The target is dephospho-CoA kinase from Massilia, the enzyme that performs the last step of coenzyme A synthesis. The site spans several of its helices and loops, mixing positively charged residues with hydrophobic ones.

Target sequence: MSFTPPKILVLTGGIGSGKSTFARAFEALGVPCIDADALARTVHQDPAHPATMQIARAFPHAMAPDGSLARGTLRSVFAPDPAANETLKRILRPAVLALANDWTRSQQATYVVWESALAMDQALPAARVLVVDTSDQNRAARIALRNPDWSGAQVASIIAMQLPRADYLARADDVVENDGTLDDVRALTLQLHHRYTDLWS

The starting design is a 79-residue minibinder: MSEEDKPELSIEEEEEEENGEEYVIVILEARYKGKTKKETYKMDLEMEDEFFSSPKYVVFLNGLKVTKDPDTGEVKVEE

Modelled complex:
């Protein structure tokens, strides 16, 4: 008897794409989903995690008194220092990947969803990449709804920070448009679910 | 070329709490050819993670796009 770990579907689309709406729809069908971007927080906020301890040895001056690495420190200390940032990434990326893979192997499913920003890393062990594509108008509306204090100019700036649409699409194995209703998302997700279940069964 | 002709884009961040809810204030400031634009964002922690996963930071200054590469720190002006 042998066990095959679940296939990994990477679900991405950038800020305001509504990828989380698709993640929730996959979950409603019984597909396990994890937010890979959130896993980095669980690592560096845990002083006892081996990766956090490795960061502490490399950058003792950057650590909080409890031994954790605050997100503000990531931005103020590491982001402007390319060599330090590269060292931090080299420590964190394997730890995050190991957590995500351990979680994946523990799931009783044909496939799982990793919700992730595509700009993070092309080295993710995806069986397929699903890109949520949406119009700039709908992206802007979602960002504005989530951030009611932001001006239209601020929303425009956030959208301008994303990869060009062509770059997202070039990395996709599958594309789904999120320009409709929640019922449209559920129907599209069900179609994708049947396809992935057939493909990987 | 004067210092004022070289584009600059700085990022500052302050963690805050209001009514038991944590949030972040992110301030982007661009300077180019003697002009300055400051944009201030109030973000929840989830939005901050997504923001700092962006492949570049952008401020629109006088119709020009001032960008900063988060990995190299390089600042450019794009149209």

All structures and binding outcomes here are computed, and none has been tested experimentally. Target residues are always identified as such; all others belong to the binder.

## Mutant 1: K56F

Q: K56, on strand 4, rests against target M161. Is K56F likely to reinforce the interaction?

A: No, predicted binding stays about the same. F56 only grazes target M161. E50 gains a hydrogen bond to the backbone of target G16 while S54 loses its bond to target Q162, so the changes may cancel out.

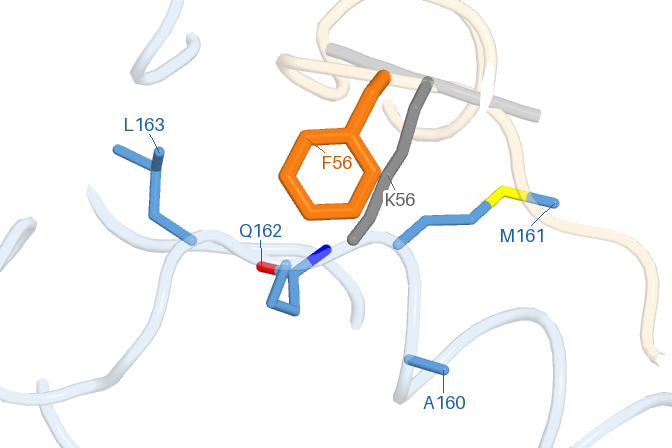
K56F beside target A160, M161, Q162 and L163, with the old side chain gray, the new one orange and target residues blue. These views use one predicted model apiece and draw its polar contacts as dashes; the text goes by what most predictions agree on, which may be fewer bonds.

## Mutant 2: V58L+T72W

Q: V58 on strand 4 sits against target A160 and M161, while loop residue T72 skims target P82. Does V58L+T72W make a better binder than the best design so far?

A: No, it is predicted to be poorer. The pose shifts, and neither new residue keeps a steady target contact. Leucine may fit valine's spot badly, though the bulky tryptophan could also be responsible.

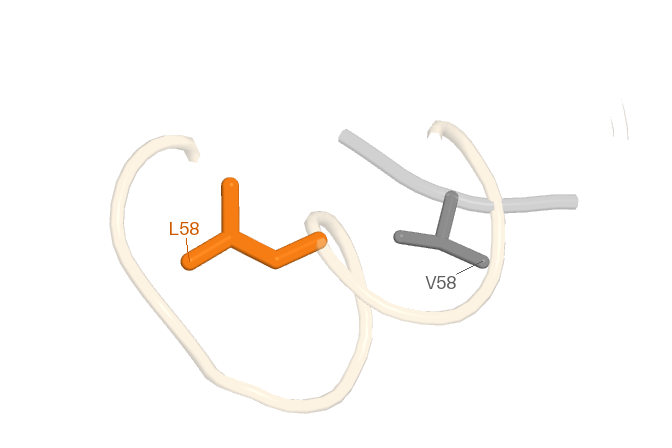
V58L, with the old binder laid onto the new pose and no target residue close enough to draw.

## Mutant 3: L28I+F52N

Q: L28 on strand 2 brushes target M161, and F52 in helix 1 leans on target R75. Would L28I+F52N outcompete the best design so far?

A: Plausibly not; the models look evenly matched. I28 stays marginal and N52 hardly reaches target R75, while S53 picks up target A117. The ring at position 52 seems dispensable here.

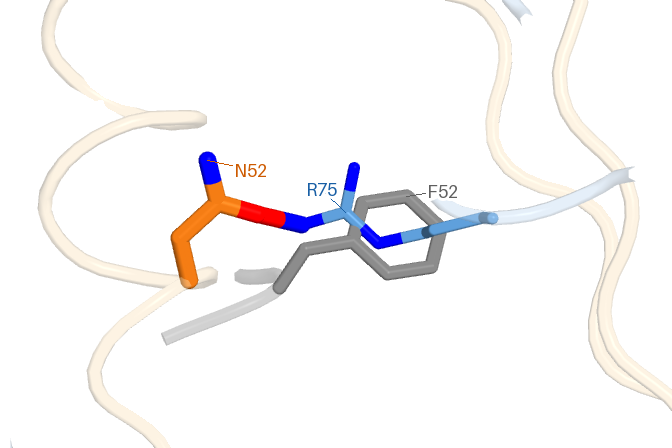
F52N beside target R75.

## Mutant 4: L45E+D49W

Q: In helix 1, L45 touches target R71, and D49 forms salt bridges with target R41, R71 and R75. Is L45E+D49W an improvement or a regression?

A: A predicted regression. E45 pairs with target R41, and W49 lies against target A40, R41 and H44. These contacts probably cannot replace an aspartate placed among arginines, although neither mutation is tested alone.

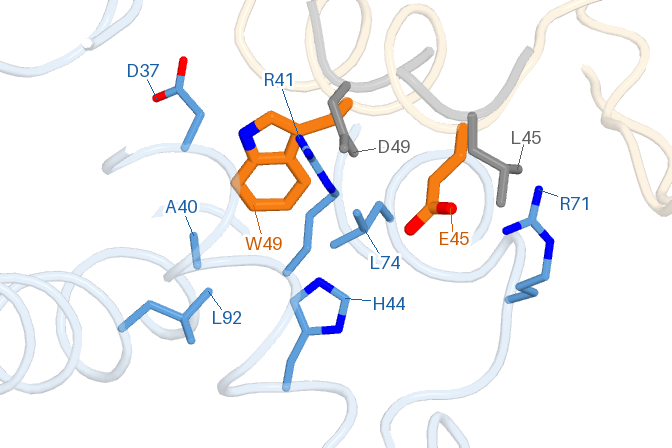
L45E+D49W among target residues including A40, R41, H44 and R71.

## Mutant 5: K56A

Q: K56 lays its long side chain against target M161. Is trimming it with K56A likely to strengthen the interaction?

A: No, it is expected to weaken it. A56 scarcely reaches target M161, and S54 loses its hydrogen bond to target Q162. K56F shares those losses without a penalty, so the contacts alone do not explain the difference.

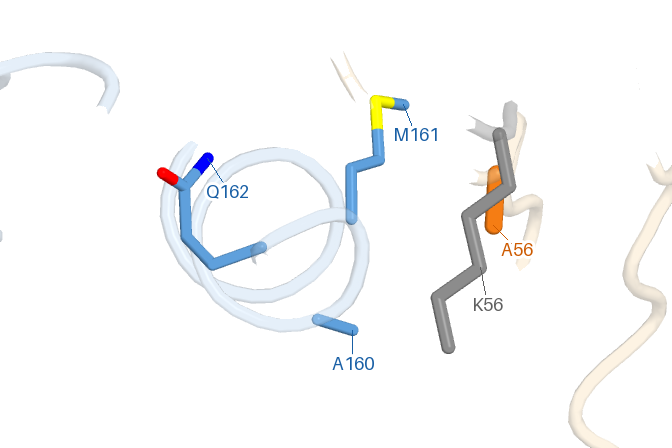
K56A near target A160, M161 and Q162.

## Mutant 6: M47L

Q: M47 in helix 1 nestles against target I15, R146 and W150. Is the M47L version a better binder?

A: No, it is predicted to be on par. Leucine keeps the contacts with target I15 and W150, though not with target R146. One medium-sized hydrophobic side chain apparently stands in for another.

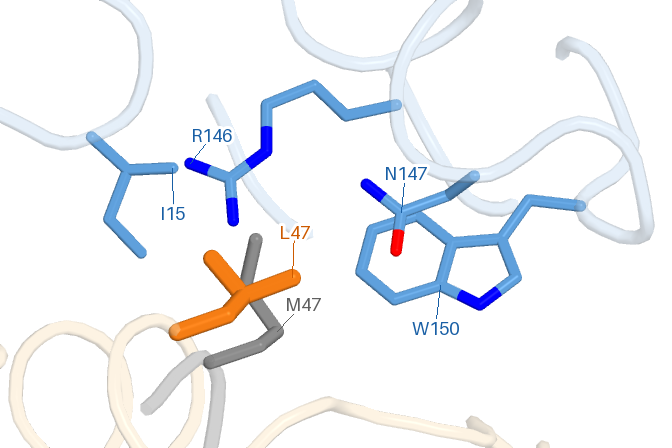
M47L with target I15, R146, N147 and W150.

## Mutant 7: Y41Q

Q: Y41 on strand 3 lies against target W150, Q154 and I158. Would Y41Q outcompete the best design so far?

A: No, it is predicted to lose by a wide margin, and no reliable binding pose emerges. The broad tyrosine ring probably anchors this patch in a way that flexible, polar glutamine cannot.

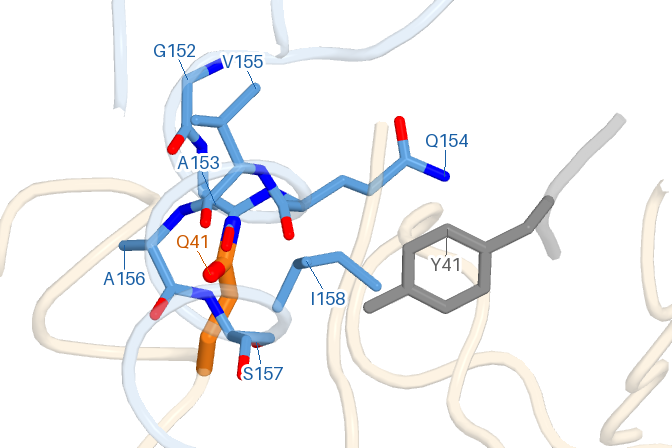
Y41Q laid onto the earlier design's pose, near target residues including Q154, S157 and I158.

## Mutant 8: E15F+K56I

Q: E15 on strand 1 just reaches target R71 and G72, and K56 contacts target M161. Does E15F+K56I improve binding or set it back?

A: It sets predicted binding back. F15 meets target R71 and I56 retains target M161, but L45's packing and E48's salt bridge with target R71 disappear. That trade may be unfavorable, though either mutation could carry the cost.

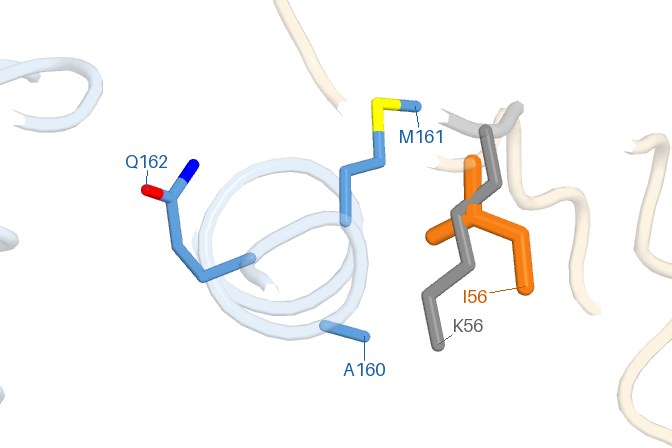
K56I beside target A160, M161 and Q162.

## Mutant 9: F51R+F60T

Q: F51 in helix 1 presses against target I158 and M161, while F60 on strand 4 covers target S157 and A160. Is F51R+F60T likely to reinforce the interaction?

A: No, the modelled interaction is undermined. R51 keeps only target M161, T60 makes scant contact, and E48 and E50 lose salt bridges. Polar replacements probably cover this largely hydrophobic surface poorly.

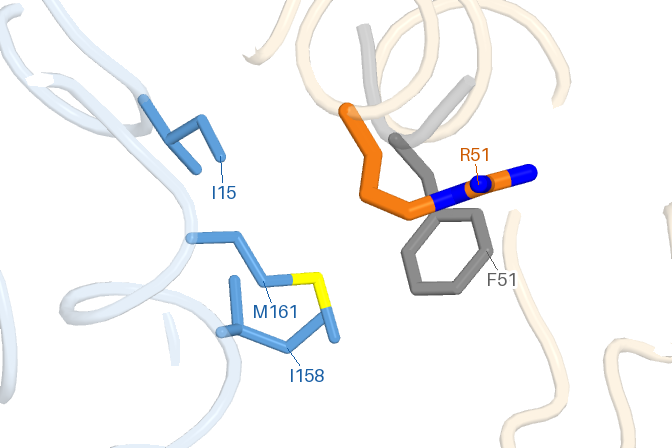
F51R with target I15, I158 and M161.

## Mutant 10: E48D+F51Y

Q: In helix 1, E48 forms salt bridges with target R71 and R75, and F51 touches target I158 and M161. Does E48D+F51Y make a better binder?

A: No, it is predicted to be far poorer, with no trustworthy pose. The shorter acid may miss its partners, or the added hydroxyl may be awkward to bury. Even conservative mutations can disrupt a modelled interface.

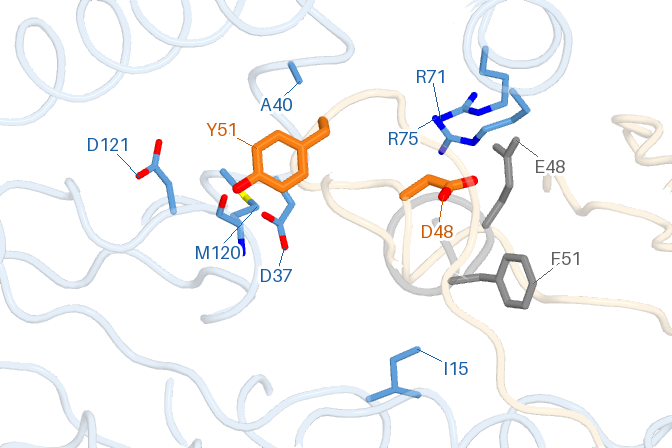
E48D+F51Y laid onto the earlier design's pose, near target residues including I15, D37, R71 and R75.

## Mutant 11: P70V

Q: Loop residue P70 lightly touches target A79 and N85. Would P70V outcompete the best design so far?

A: Yes, it is predicted to win. V70 makes a backbone hydrogen bond to target N85. Proline restricts the backbone and lacks an amide hydrogen, so replacing it plausibly frees the loop to bond. Elsewhere, F51 gains target R75 and F60 gains target A156. P70V is carried forward.

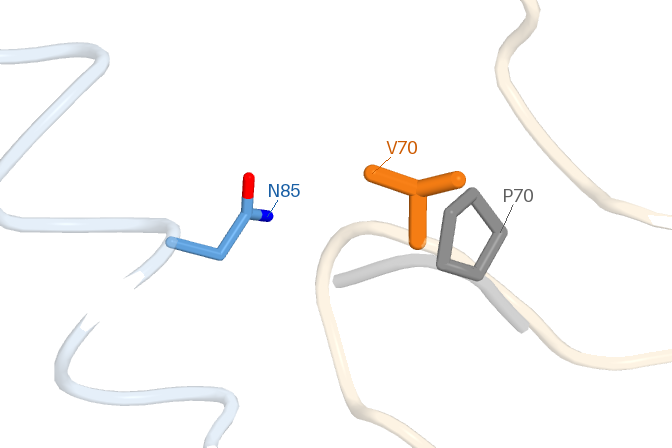
P70V beside target N85.

## Mutant 12: Y57N

Q: Y57 on strand 4 makes only glancing contact with target R75 and M161. Is Y57N an improvement or a regression over the P70V design?

A: A large predicted regression. N57 still grazes target M161, and the contacts do not account for the drop. Tyrosine might help position the binder's own structure in this particular sequence.

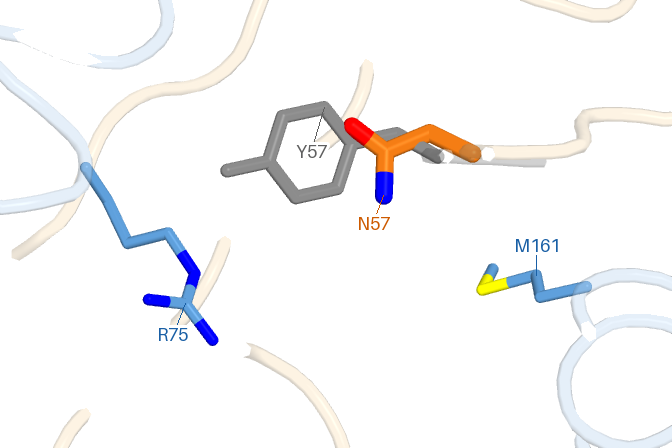
Y57N near target R75 and M161.

## Mutant 13: M47Q+D71S

Q: M47 contacts target I15, R146 and W150, and loop residue D71 forms a salt bridge with target K89. Is M47Q+D71S likely to strengthen the interaction?

A: No, predicted binding weakens. Q47 touches target R146 and hydrogen-bonds to target N147, while S71 merely brushes target P82. The lost salt bridge is a plausible cause, though it is not isolated.

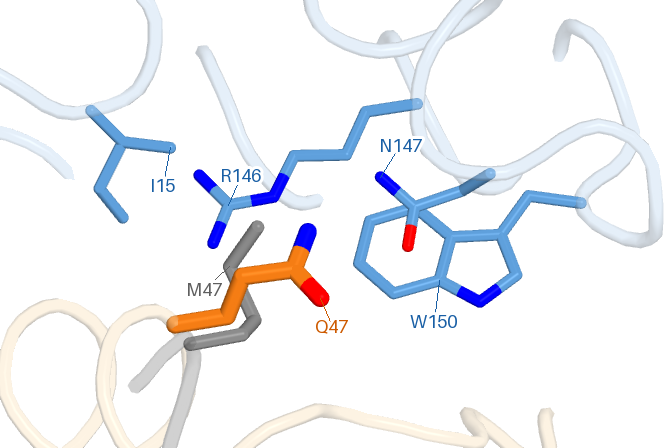
M47Q with target I15, R146, N147 and W150.

## Mutant 14: D44T+E50A

Q: Loop residue D44 pairs with target R146, while E50 in helix 1 touches target I15 and pairs with target K19. Is D44T+E50A a better binder than the best design so far?

A: No, it is computed to be poorer. T44 has no stable target contact, and A50 keeps only target I15. Removing both acids likely leaves this positive patch short of partners.

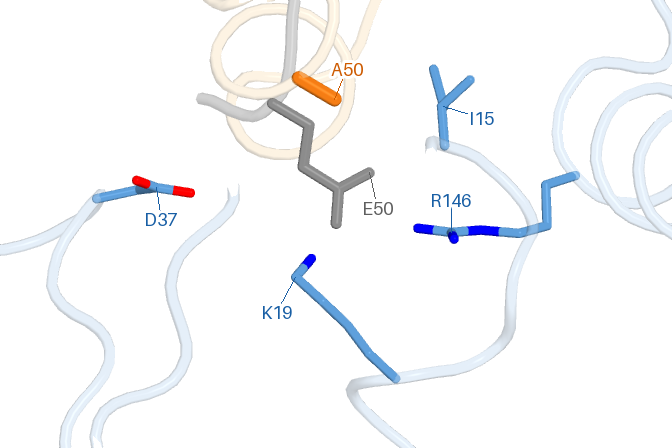
E50A near target I15, K19, D37 and R146.

## Mutant 15: E15D+Y41S

Q: E15 skims target R71 and G72. Y41 lies on target W150, Q154 and I158, also hydrogen-bonding to that glutamine's backbone. Would E15D+Y41S outcompete the best design so far?

A: No, it is expected to lose heavily, and its pose is uncertain. The resemblance to Y41Q points toward the missing ring, although E15D may contribute.

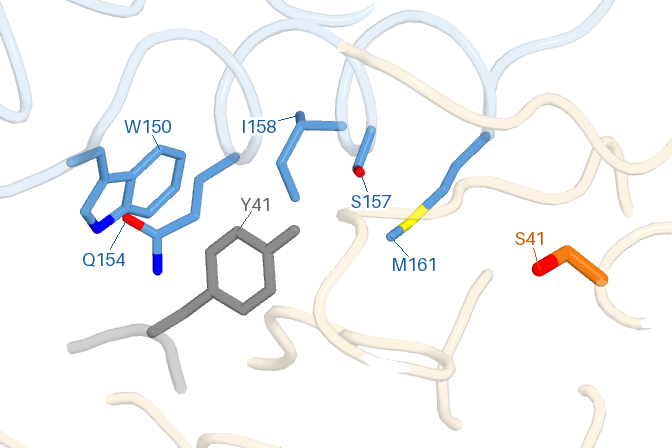
Y41S laid onto the earlier design's pose, with target W150, Q154, S157, I158 and M161.

## Mutant 16: S53A+Y57N

Q: Loop residue S53 hardly touches target D37, and Y57 grazes target R75 and M161. Is S53A+Y57N an improvement or a regression?

A: Neither; predicted binding is on par. A53 tucks against target A117 and L118, while N57 remains peripheral. Since Y57N alone fares far worse, S53A appears to compensate, perhaps through this hydrophobic contact. The pair is not carried forward.

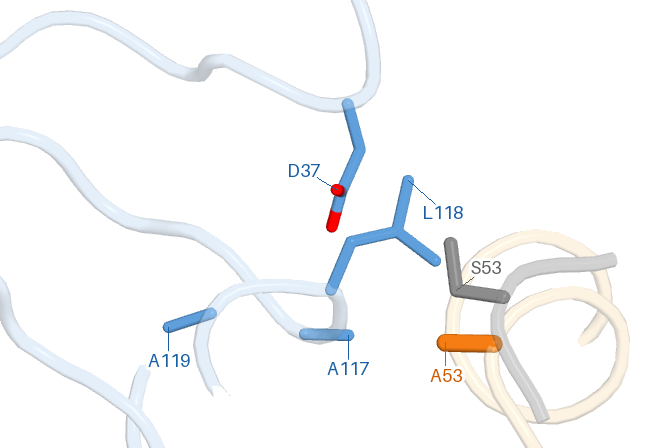
S53A beside target D37, A117, L118 and A119.

## Mutant 17: M47Q+F51V

Q: M47 sits against target I15, R146 and W150, and F51 now contacts target R75 and M161. Is M47Q+F51V likely to reinforce the interaction?

A: Yes, the modelled interaction is reinforced, and both mutations are carried forward. Q47 rests on target R146 and W150 and hydrogen-bonds to target N147. V51 meets target I158 and makes a backbone hydrogen bond to target Q162. The smaller valine may let helix 1 settle while glutamine adds a polar contact, but neither earns the credit alone.

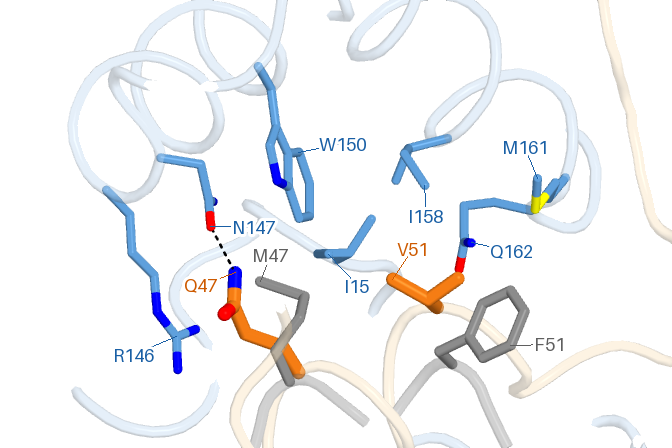
M47Q+F51V among target I15, R146, N147, W150, I158, M161 and Q162.

## Mutant 18: E39H+Y57N

Q: E39 on strand 3 touches target Q154 and hydrogen-bonds to target S157, while Y57 now rests on target A79. Does E39H+Y57N make a better binder than the best design so far?

A: No, it is predicted to be much poorer, with no dependable pose. Y57N is a suspect given its result alone, though histidine may also disrupt the bond to target S157.

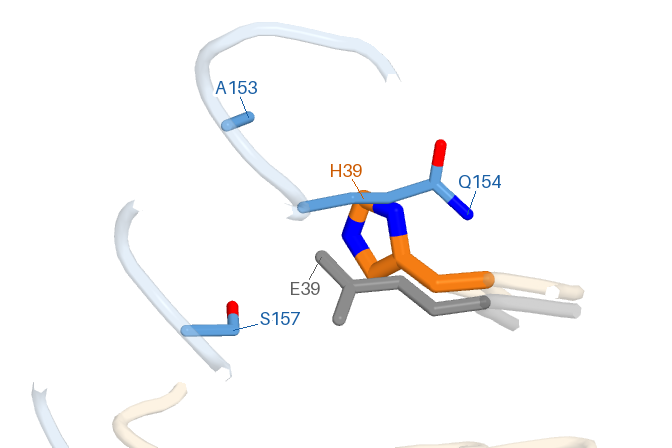
E39H laid onto the earlier design's pose, near target A153, Q154 and S157.

## What this target wants

The best design overall carries M47Q+F51V+P70V and is predicted to bind far better than the start, with a confidently modelled interface.

Final sequence: MSEEDKPELSIEEEEEEENGEEYVIVILEARYKGKTKKETYKMDLEQEDEVFSSPKYVVFLNGLKVTKDVDTGEVKVEE

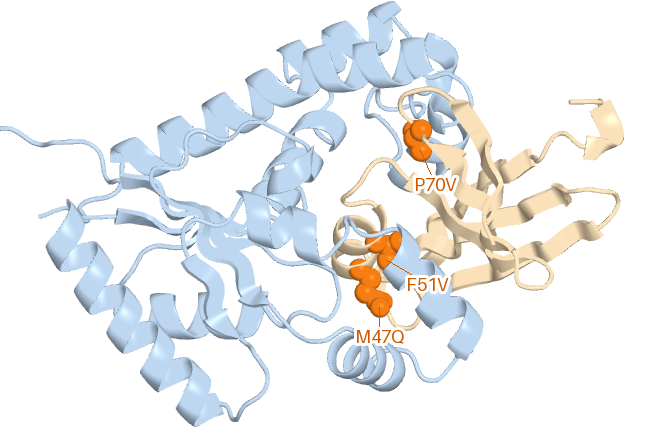
The whole final complex, with the target pale blue, the binder pale orange and the side chains of M47Q+F51V+P70V as orange spheres.

The predictions favor an aromatic anchor at binder position 41, against target W150, Q154 and I158. Nearby, they favor keeping hydrophobic V58 and F60 over the surface around target A160 and M161.

They also favor acids facing the target's positive charges: D44 and E50 toward target R146, E48 toward target R75, D49 toward target R41, and D71 toward target K89. This evidence comes from paired mutations, so each acid's share is uncertain. The predicted gains coincide with new hydrogen bonds, from valine replacing proline at position 70 and from glutamine at 47 combined with compact valine at 51.

The models advise against removing the Y41 ring, stripping or shortening the interface acids, cutting K56 to alanine, or introducing Y57N without a compensating change such as S53A. Extra bulk offers no shortcut, since no mutant that adds a phenylalanine or tryptophan improves predicted binding.